# Antibody mutations against a Bacteroidota helix-turn-helix protein

The surface covered by this antibody Fv runs from the N-terminal tail of the target, a helix-turn-helix protein from Bacteroidota, across several helices and their connecting loops. It is largely polar, with lysines and arginines among small hydrophobic patches. Every structure and outcome here comes from calculation, and no affinity has been measured.

Target sequence: MKEISSEEKRLLINLANRIKSLRIEKGYSNYEHFANDSGISRTQYGRYEQGDNLKFLTLCKVLDGLGITLKEFFSEGFDH

Starting design: VH: EVQLVESGGGLVQPDGSLRLSCAVSGYSISSGHILNWIRQAPGKGLEWVASVGAIGGAYYNPSVKGRITISRDDSKNTFYLQMNSLRAEDTAVYYCAREYGDDDAIYFDVWGQGTLVTVSS VL: DIQLTQSPSSLSASVGDRVTITCRASQSVLVDGNNWLNWYQQKPGKAPKLLIYAASSLQSGVPSRFSGSGSGTDFTLTISSLQPEDFATYYCQQEYAYPYTFGQGTKVEIK

Predicted structure:
């Protein structure tokens, strides 16, 4: 297994935190309900909110569940 | 080669406390893997106990909720299971395990050899 | 919680036999074409070892005589020709939802 860099870890943490905050803003206090409505396994989704890496198309599935565009999602917290 | 080594098991009295450690070598746990404890009572099957993620969020089996805390110390490449208010049913071999996960699969890919916890009456 | 029920709980077999073990989940573990079910082998005094992940995918280094099948709630582990080193206890395990759960195990013994 290849170790990730400090910058890569920072990006994954930012990704996890943004996904979680947007889920809560959408009105899902329970992440399992969000996962079910989005067609994602509950444990798979839970891992993403804990900082695990995910494929781009899987992120698109999450964003579809959140009702947010890629442009909107990446507008905050990823650039310096 | 990734290795996980448990320590801290032993004999403990009911209502006692014990802290288990899992020392990790062959990779840095700061790289983001989810870490788990799984236990097996003598002659019984496997029971998942707890998970801790890279950000420190934790999930627990309801059977141990409120008595057990999982934690990690990335600077020591080690994670822990703090067990309080121990009962006879907590007697088991405790394994630490690394969780591999991607979008298509989740499984425990590396296991330690286990440490025995015996809660005497 | 998702309960996993294995059948049989134990069996006796001879070297060369075809062995099948079933696992039934109390609710579906299928999402978007993926089955969140694994199979592990455990020998006495040893930690479990992964055999099959995602219901049917063979882990690297596991002999091709092991195979997994099924979907949703019903899953099968098959050993096409039992070898002396295959006498062990086998567990199915789901990772669809917390808490993670294991089947009760199937002990495969020499006849």
């Amino acid at each position: 297994m290849k170790e990730i860099s400090s910058e890569e870890k920072r990006l994954l943490i930012n990704l996890a935190n943004r996904i979680k905050s947007l889920r809560i803003e959408k009105g899902y206090s329970n992440y399992e309900h969000f996962a079910n409505d989005s067609g994602i396994s509950r444990t798979q989704y839970g891992r993403y909110e804990q900082g695990d890496n995910l494929k781009f198309l899987t992120l698109c599935k999450v964003l579809d569940g959140l009702g947010i565009t890629l442009k909107e999602f990446f507008s905050e917290g990823f650039d310096h | 080669e990734v290795q996980l080594v448990e320590s801290g098991g032993g004999l403990v009295q009911p209502d006692g406390s014990l802290r288990l450690s899992c020392a990790v070598s062959g990779y840095s746990i700061s790289s983001g893997h989810i870490l788990n404890w799984i236990r097996q009572a003598p002659g019984k099957g496997l029971e998942w106990v707890a998970s801790v993620g890279a950000i420190g969020g934790a999930y627990y089996n309801p059977s141990v909720k409120g008595r057990i805390t999982i934690s990690r110390d990335d600077s020591k490449n080690t994670f822990y299971l703090q067990m309080n208010s121990l009962r006879a049913e907590d007697t088991a071999v405790y394994y630490c395990a690394r969780e591999y996960g991607d979008d298509d699969a989740i499984y425990f890919d590396v296991w330690g050899q286990g440490t025995l916890v015996t809660v005497s009456s | 919680d998702i309960q996993l029920t294995q059948s049989p709980s134990s069996l006796s077999a001879s070297v060369g036999d075809r062995v099948t073990i079933t696992c039934r989940a109390s609710q579906s573990v299928l999402v978007d074409g993926n089955n969140w079910l694994n199979w592990y082998q455990q020998k006495p005094g040893k930690a479990p070892k992964l055999l099959i992940y995602a219901a049917s995918s063979l882990q690297s280094g596991v002999p091709s005589r092991f195979s997994g099948s099924g979907s949703g709630t019903d899953f099968t582990l098959t050993i096409s020709s039992l070898q002396p080193e295959d006498f062990a206890t086998y567990y199915c395990q789901q990772e669809y939802a917390y808490p993670y759960t294991f089947g009760q195990g199937t002990k495969v013994e020499i006849k």

Numbering is sequential along each chain, rather than following an antibody scheme. Binder residues are marked heavy or light, and all others belong to the target. The starting design is the first running best.

## Trial 1

The mutations are heavy Ile34Phe, light Val31Asn and light Trp36Tyr. Heavy Ile34, in CDR-H1, rests against Arg47. In CDR-L1, light Val31 covers Gly39, Ile40 and Ser41, and light Trp36 lies against Ser41 and Gln44.

Predicted binding is essentially unchanged, and the starting design stays. Heavy Phe34 extends to Gln50 and Asp52, light Asn31 hydrogen-bonds to the Gly39 and Ser41 backbone, and light Tyr36 bonds to Gln44. These polar bonds may only repay the cost of displacing water.

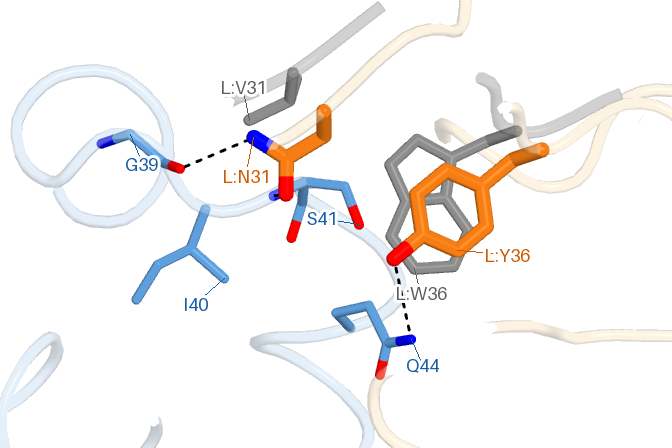
Light Val31Asn and Trp36Tyr beside Gly39, Ile40, Ser41 and Gln44, with old side chains gray, new ones orange and target residues blue. These views use one predicted model apiece and draw its polar contacts as dashes; the discussion ignores those that don't recur across predictions.

## Trial 2

This trial combines heavy Ser31Ala, heavy Ile34Arg and light Tyr96Asp. Heavy Ser31 grazes Glu3 and Ile4, and heavy Ile34 contacts Arg47. Light Tyr96, in CDR-L3, leans on Ser41 while its backbone bonds to Arg42 and Thr43.

The calculation favors the set, which becomes the running best. Light Asp96 keeps the backbone pairing, hydrogen-bonds to Ser41 and forms a salt bridge with Arg42. Heavy Arg34 pairs with Asp52, despite sitting near the positive Arg47, and heavy Ala31 touches Met1. Matching charges plausibly helps, though this trial cannot divide the credit.

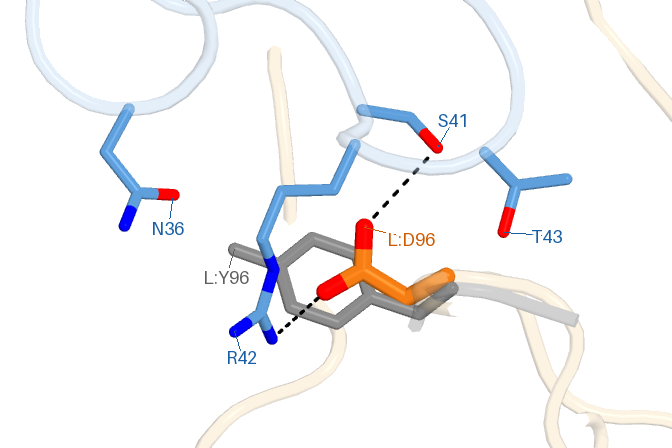
Light Tyr96Asp with Asn36, Ser41, Arg42 and Thr43.

## Trial 3

Heavy Gly53His adds a side chain in CDR-H2, where the glycine only brushes Asp52.

It is predicted to weaken binding and is dropped. The histidine hydrogen-bonds to Asp52, but heavy Arg34 loses its packing there, heavy Asp74 its salt bridge to Lys9, and heavy Ser30 its backbone bond to Ile4. The ring probably crowds its neighbors.

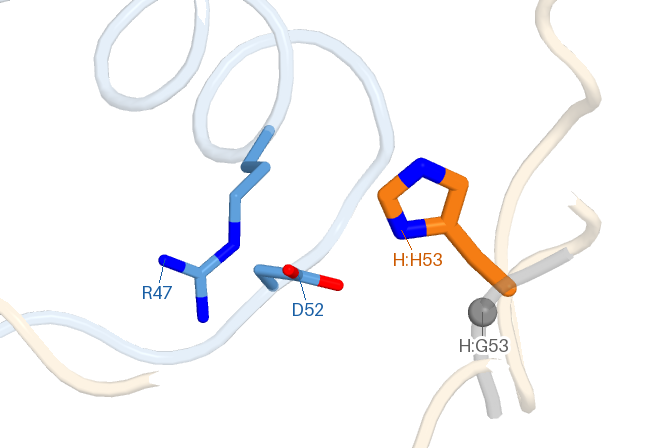
Heavy Gly53His near Arg47 and Asp52.

## Trial 4

Light Asp96Tyr restores the starting residue in place of the aspartate that engages Ser41, Arg42 and Thr43.

Predicted binding is reduced, so the aspartate stays. Tyrosine retains the backbone pairing, packs against Ser41 and Arg42 and bonds to Asn36, but cannot form the salt bridge. This isolated reversal suggests that negative charge suits Arg42 better than an aromatic ring.

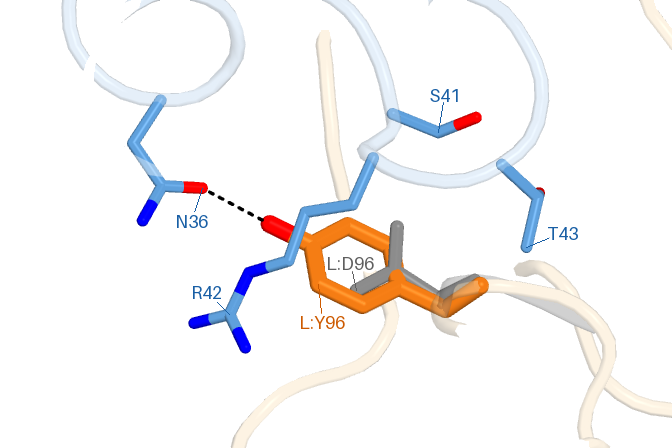
Light Asp96Tyr with Asn36, Ser41, Arg42 and Thr43.

## Trial 5

Heavy Gly101Leu joins light Asp96Lys and light Tyr100Arg. Heavy Gly101, in CDR-H3, skims Arg47, light Asp96 pairs with Arg42, and light Tyr100 rests on Thr43.

The combination is strongly disfavored by the calculation and is discarded. No reliable binding arrangement emerges, so new contacts cannot be described. Positive charge near Arg42 and Arg47 could be repulsive, and leucine may not fit, but no single cause is established.

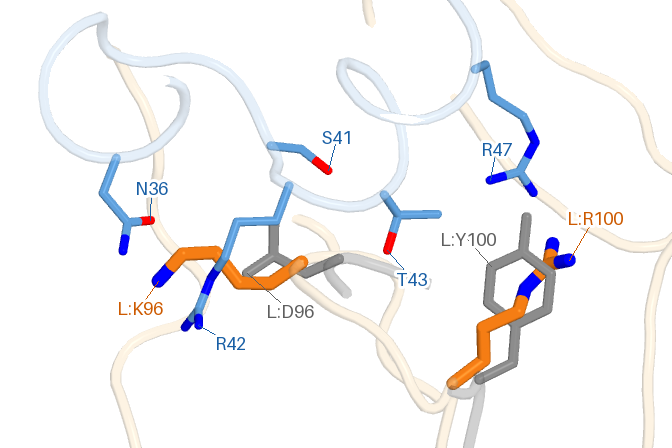
Light Asp96Lys and Tyr100Arg with Asn36, Ser41, Arg42, Thr43 and Arg47.

## Trial 6

Heavy Gly101Asp changes the glycine at the edge of Arg47, and light Trp36Tyr changes the ring lying against Ser41 and Gln44.

The pair leaves predicted binding about the same and is not kept. Heavy Asp101 forms a salt bridge with Arg47 and a hydrogen bond to Gln44, while light Tyr36 preserves the packing. An added salt bridge need not improve a design, perhaps because both charges must shed water.

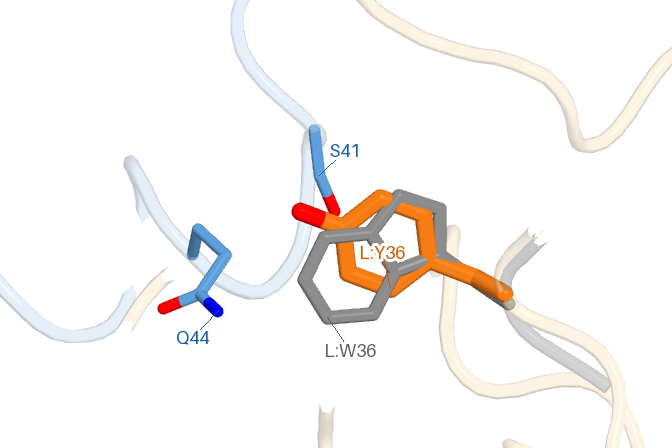
Light Trp36Tyr beside Ser41 and Gln44.

## Trial 7

The mutations are heavy Ile55Pro and light Tyr100Arg. Heavy Ile55, in CDR-H2, nestles against Lys9, Ile13, Gln50 and Gly51, and light Tyr100 covers Thr43.

Together they are predicted to destabilize the complex severely, and neither is retained. The model cannot place the binder with confidence. Proline could distort the loop and sacrifice hydrophobic contact. Light Tyr100Arg, shared with trial 5, is also suspect, but is not tested alone.

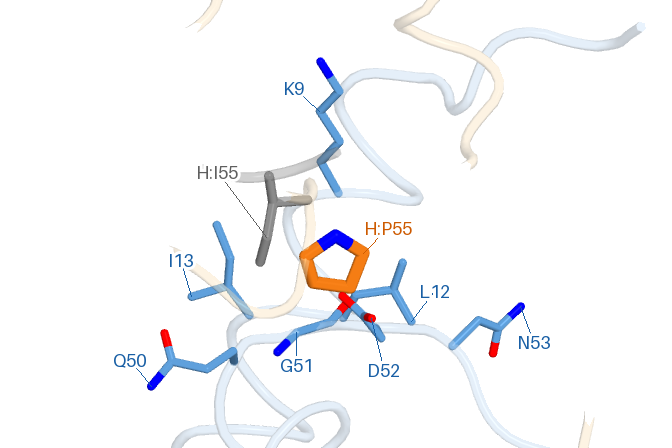
Heavy Ile55Pro laid onto the earlier design's pose, near Lys9, Ile13, Gln50 and Gly51.

## Trial 8

Heavy Ala54Ile is paired with heavy Ala105Ser. Heavy Ala54, in CDR-H2, just reaches Ile4 and Lys9, while heavy Ala105, in CDR-H3, makes no lasting target contact.

Predicted binding is improved, and both mutations enter the running best. Heavy Ile54 packs against Lys9, probably using the hydrocarbon part of the lysine. Heavy Ser105 still has no steady partner, although an indirect effect on its loop cannot be excluded.

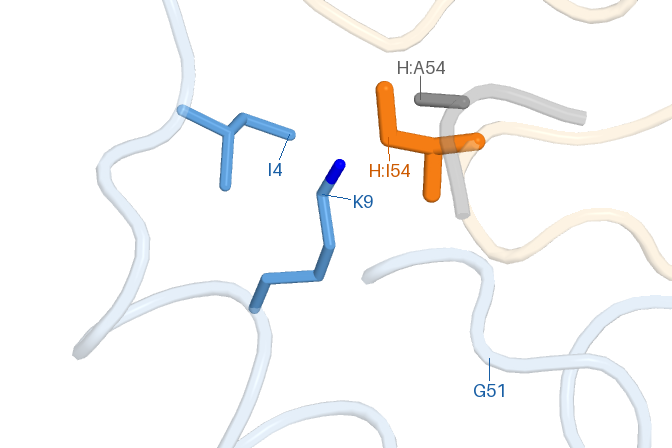
Heavy Ala54Ile with Ile4, Lys9 and Gly51.

## Trial 9

Heavy Ala31Leu and heavy Gly32Arg accompany light Asp96Ser. Heavy Ala31 touches Met1, heavy Gly32 grazes Ile4, and light Asp96 binds the stretch from Ser41 to Thr43.

This set is expected to hurt greatly and is dropped. Both larger heavy-chain residues reach Glu3, but heavy Ser30 loses its hold on Glu3 and Ile4. Light Ser96 keeps only backbone pairing with Arg42. A displaced target tail and the missing salt bridge may both contribute.

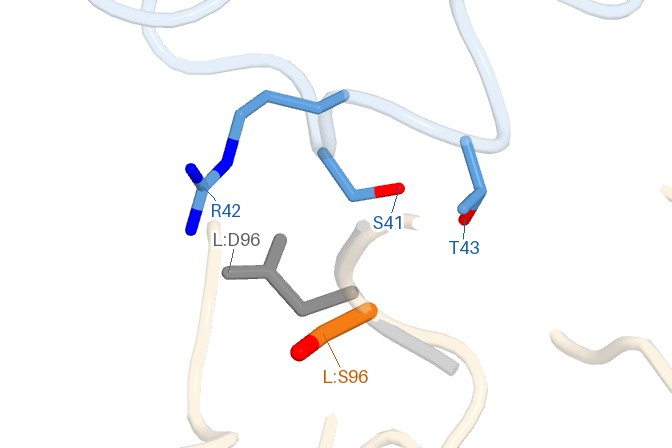
Light Asp96Ser beside Ser41, Arg42 and Thr43.

## Trial 10

Heavy Tyr59Phe removes a hydroxyl in CDR-H2. The tyrosine packs against Tyr31, Gly46 and Gln50 and hydrogen-bonds to the Gly46 backbone.

The mutation is predicted to stabilize the complex and is carried forward. Phenylalanine stays on Gly46 and Gln50, giving up the hydrogen bond and the Tyr31 contact. Elsewhere, heavy Asp102 gains a salt bridge to Lys55 as heavy Asp103 releases Gln44. The local contacts do not explain the gain, though the hydroxyl may have been costly to bury.

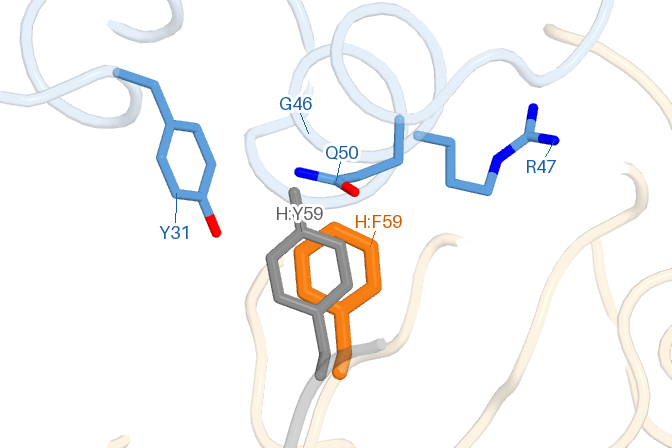
Heavy Tyr59Phe among Tyr31, Gly46, Arg47 and Gln50.

## Trial 11

Light Asp96Ser now comes alone, replacing the carboxylate that meets Ser41 and Arg42.

The calculation disfavors it, and the running best stands. Serine maintains backbone bonds to Arg42 and Thr43 but loses the Ser41 bonds and the salt bridge. Heavy Asp104 also loses its bridge to Lys55. Together with the tyrosine result, this points to the carboxylate as the useful feature.

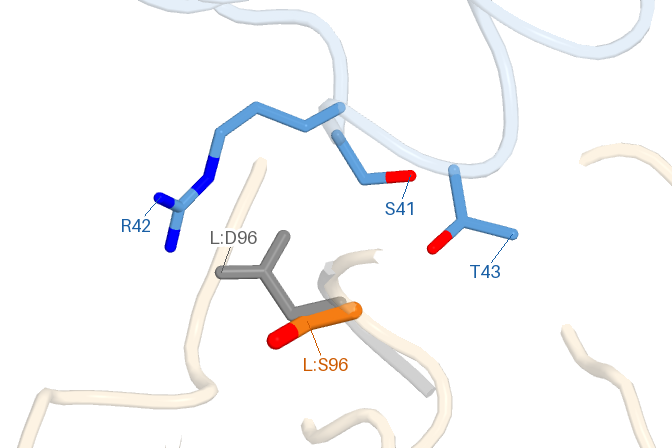
Light Asp96Ser with Ser41, Arg42 and Thr43.

## Trial 12

Heavy Gly57His alters a CDR-H2 glycine in faint contact with Gln50.

Predicted binding is reduced, so glycine remains. Histidine packs against Gln50, which also gains hydrogen bonds from heavy Arg34 and the heavy Ala58 backbone, while heavy Asp102 leaves Lys55. The extra local contacts make the decline hard to explain; the loop may need glycine's flexibility.

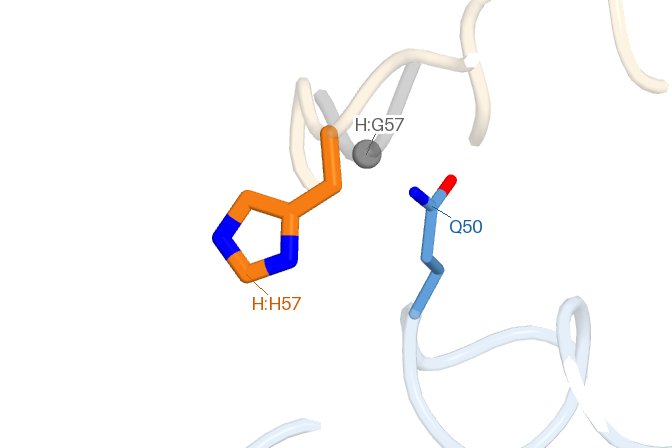
Heavy Gly57His beside Gln50.

## Trial 13

Heavy Asp103Gln lengthens and neutralizes a CDR-H3 residue. The aspartate hydrogen-bonds to Tyr48, Thr58 and the Lys55 backbone, and packs against Leu54, Lys55 and Thr58.

This is expected to hurt and is not adopted. Glutamine keeps the Thr58 bond but loses those to Tyr48 and Lys55, and heavy Asp102 and heavy Asp104 lose their salt bridges to Lys55. The short carboxylate appears to anchor the whole acidic loop.

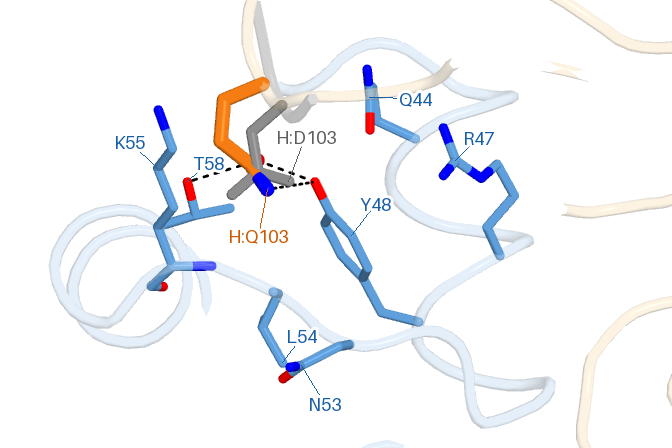
Heavy Asp103Gln with Tyr48, Leu54, Lys55 and Thr58.

## Trial 14

Heavy Gly57His is combined with light Asp32Ser. The glycine lightly touches Gln50, and the aspartate, in CDR-L1, forms a salt bridge with Lys61.

The pair is predicted to weaken binding and is set aside. Histidine again lies against Gln50, and light Ser32 trades the salt bridge for a bond to the Gly39 backbone. Because the histidine is disfavored alone, the serine's share is unclear.

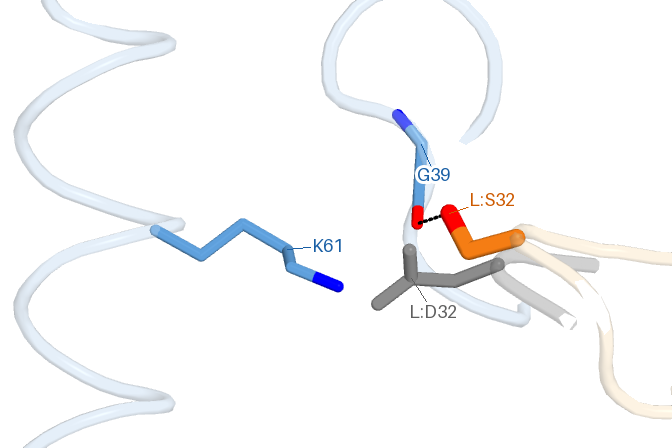
Light Asp32Ser near Gly39 and Lys61.

## Trial 15

The mutations are heavy Phe59Asn, heavy Asp102Gly and light Gln27Pro. Heavy Phe59 covers Gly46 and Gln50, heavy Asp102 pairs with Lys55, and light Gln27, in CDR-L1, hydrogen-bonds to Arg42.

Predicted binding falls sharply, leaving the running best in place. Heavy Asn59 bonds to Gln50 without the ring's packing, heavy Gly102 makes a backbone bond to Gln44, and light Pro27 has no steady contact. Heavy Asp103 takes up a salt bridge to Lys55 but loses Tyr48. The losses probably accumulate.

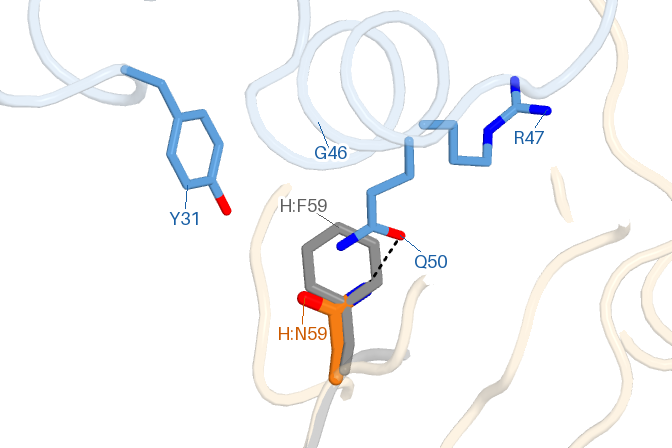
Heavy Phe59Asn among Tyr31, Gly46, Arg47 and Gln50.

## Trial 16

Heavy Gly26Ala and heavy Ser28Gly, both in CDR-H1, come with light Asp32Asn. Heavy Gly26 brushes Met1, heavy Ser28 hydrogen-bonds to Glu3, and light Asp32 pairs with Lys61.

The set is disfavored by the calculation and is not kept. Neither new heavy-chain residue holds the target, and light Asn32 only grazes Gly39 and Lys61. Losing polar contacts in separate regions is a plausible cause, though their effects cannot be separated.

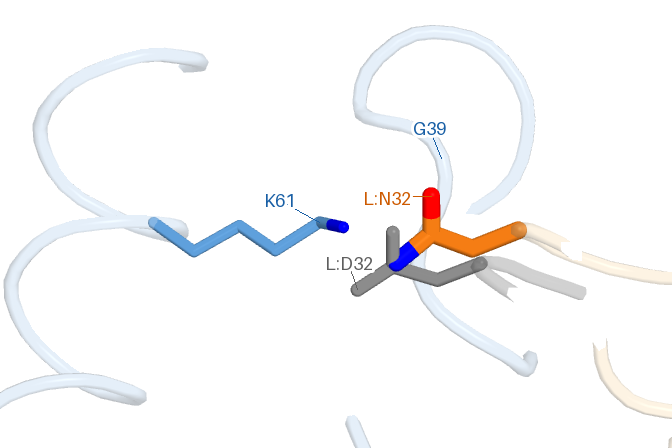
Light Asp32Asn near Gly39 and Lys61.

## The final design and what the target wants

The overall best comes from trial 10 and carries heavy Ser31Ala, Ile34Arg, Ala54Ile, Tyr59Phe and Ala105Ser, plus light Tyr96Asp. Its predicted binding is much improved over the start, with a confidently modelled interface.

Final design: VH: EVQLVESGGGLVQPDGSLRLSCAVSGYSISAGHRLNWIRQAPGKGLEWVASVGIIGGAFYNPSVKGRITISRDDSKNTFYLQMNSLRAEDTAVYYCAREYGDDDSIYFDVWGQGTLVTVSS VL: DIQLTQSPSSLSASVGDRVTITCRASQSVLVDGNNWLNWYQQKPGKAPKLLIYAASSLQSGVPSRFSGSGSGTDFTLTISSLQPEDFATYYCQQEDAYPYTFGQGTKVEIK

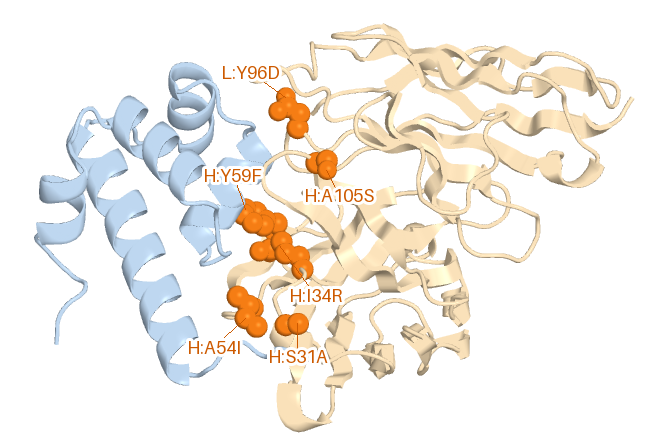
The whole final complex, with the target pale blue, the binder pale orange and side chains that differ from the start as orange spheres.

The predictions favor aspartates facing the target's basic patches. Single mutations support light Asp96 at Ser41 and Arg42, and heavy Asp103 at Tyr48, Lys55 and Thr58. Less directly supported are heavy Asp102 and heavy Asp104 at Lys55, light Asp32 at Lys61, and the opposite pairing of heavy Arg34 with Asp52.

Between these charges, the favored design places hydrophobic side chains: heavy Ile54 and heavy Ile55 around Ile4, Lys9 and Ile13, heavy Phe59 over Gly46 and Gln50, and light Tyr100 on Thr43.

The calculations argue against histidine in place of the glycines at heavy 53 and 57, and against neutralizing light 96 or heavy 103. Combined mutations also warn against positive charge in CDR-L3, proline at heavy 55 and bulk at heavy 31 and 32. Extra contacts alone do not ensure a predicted gain, especially when they disturb existing ones.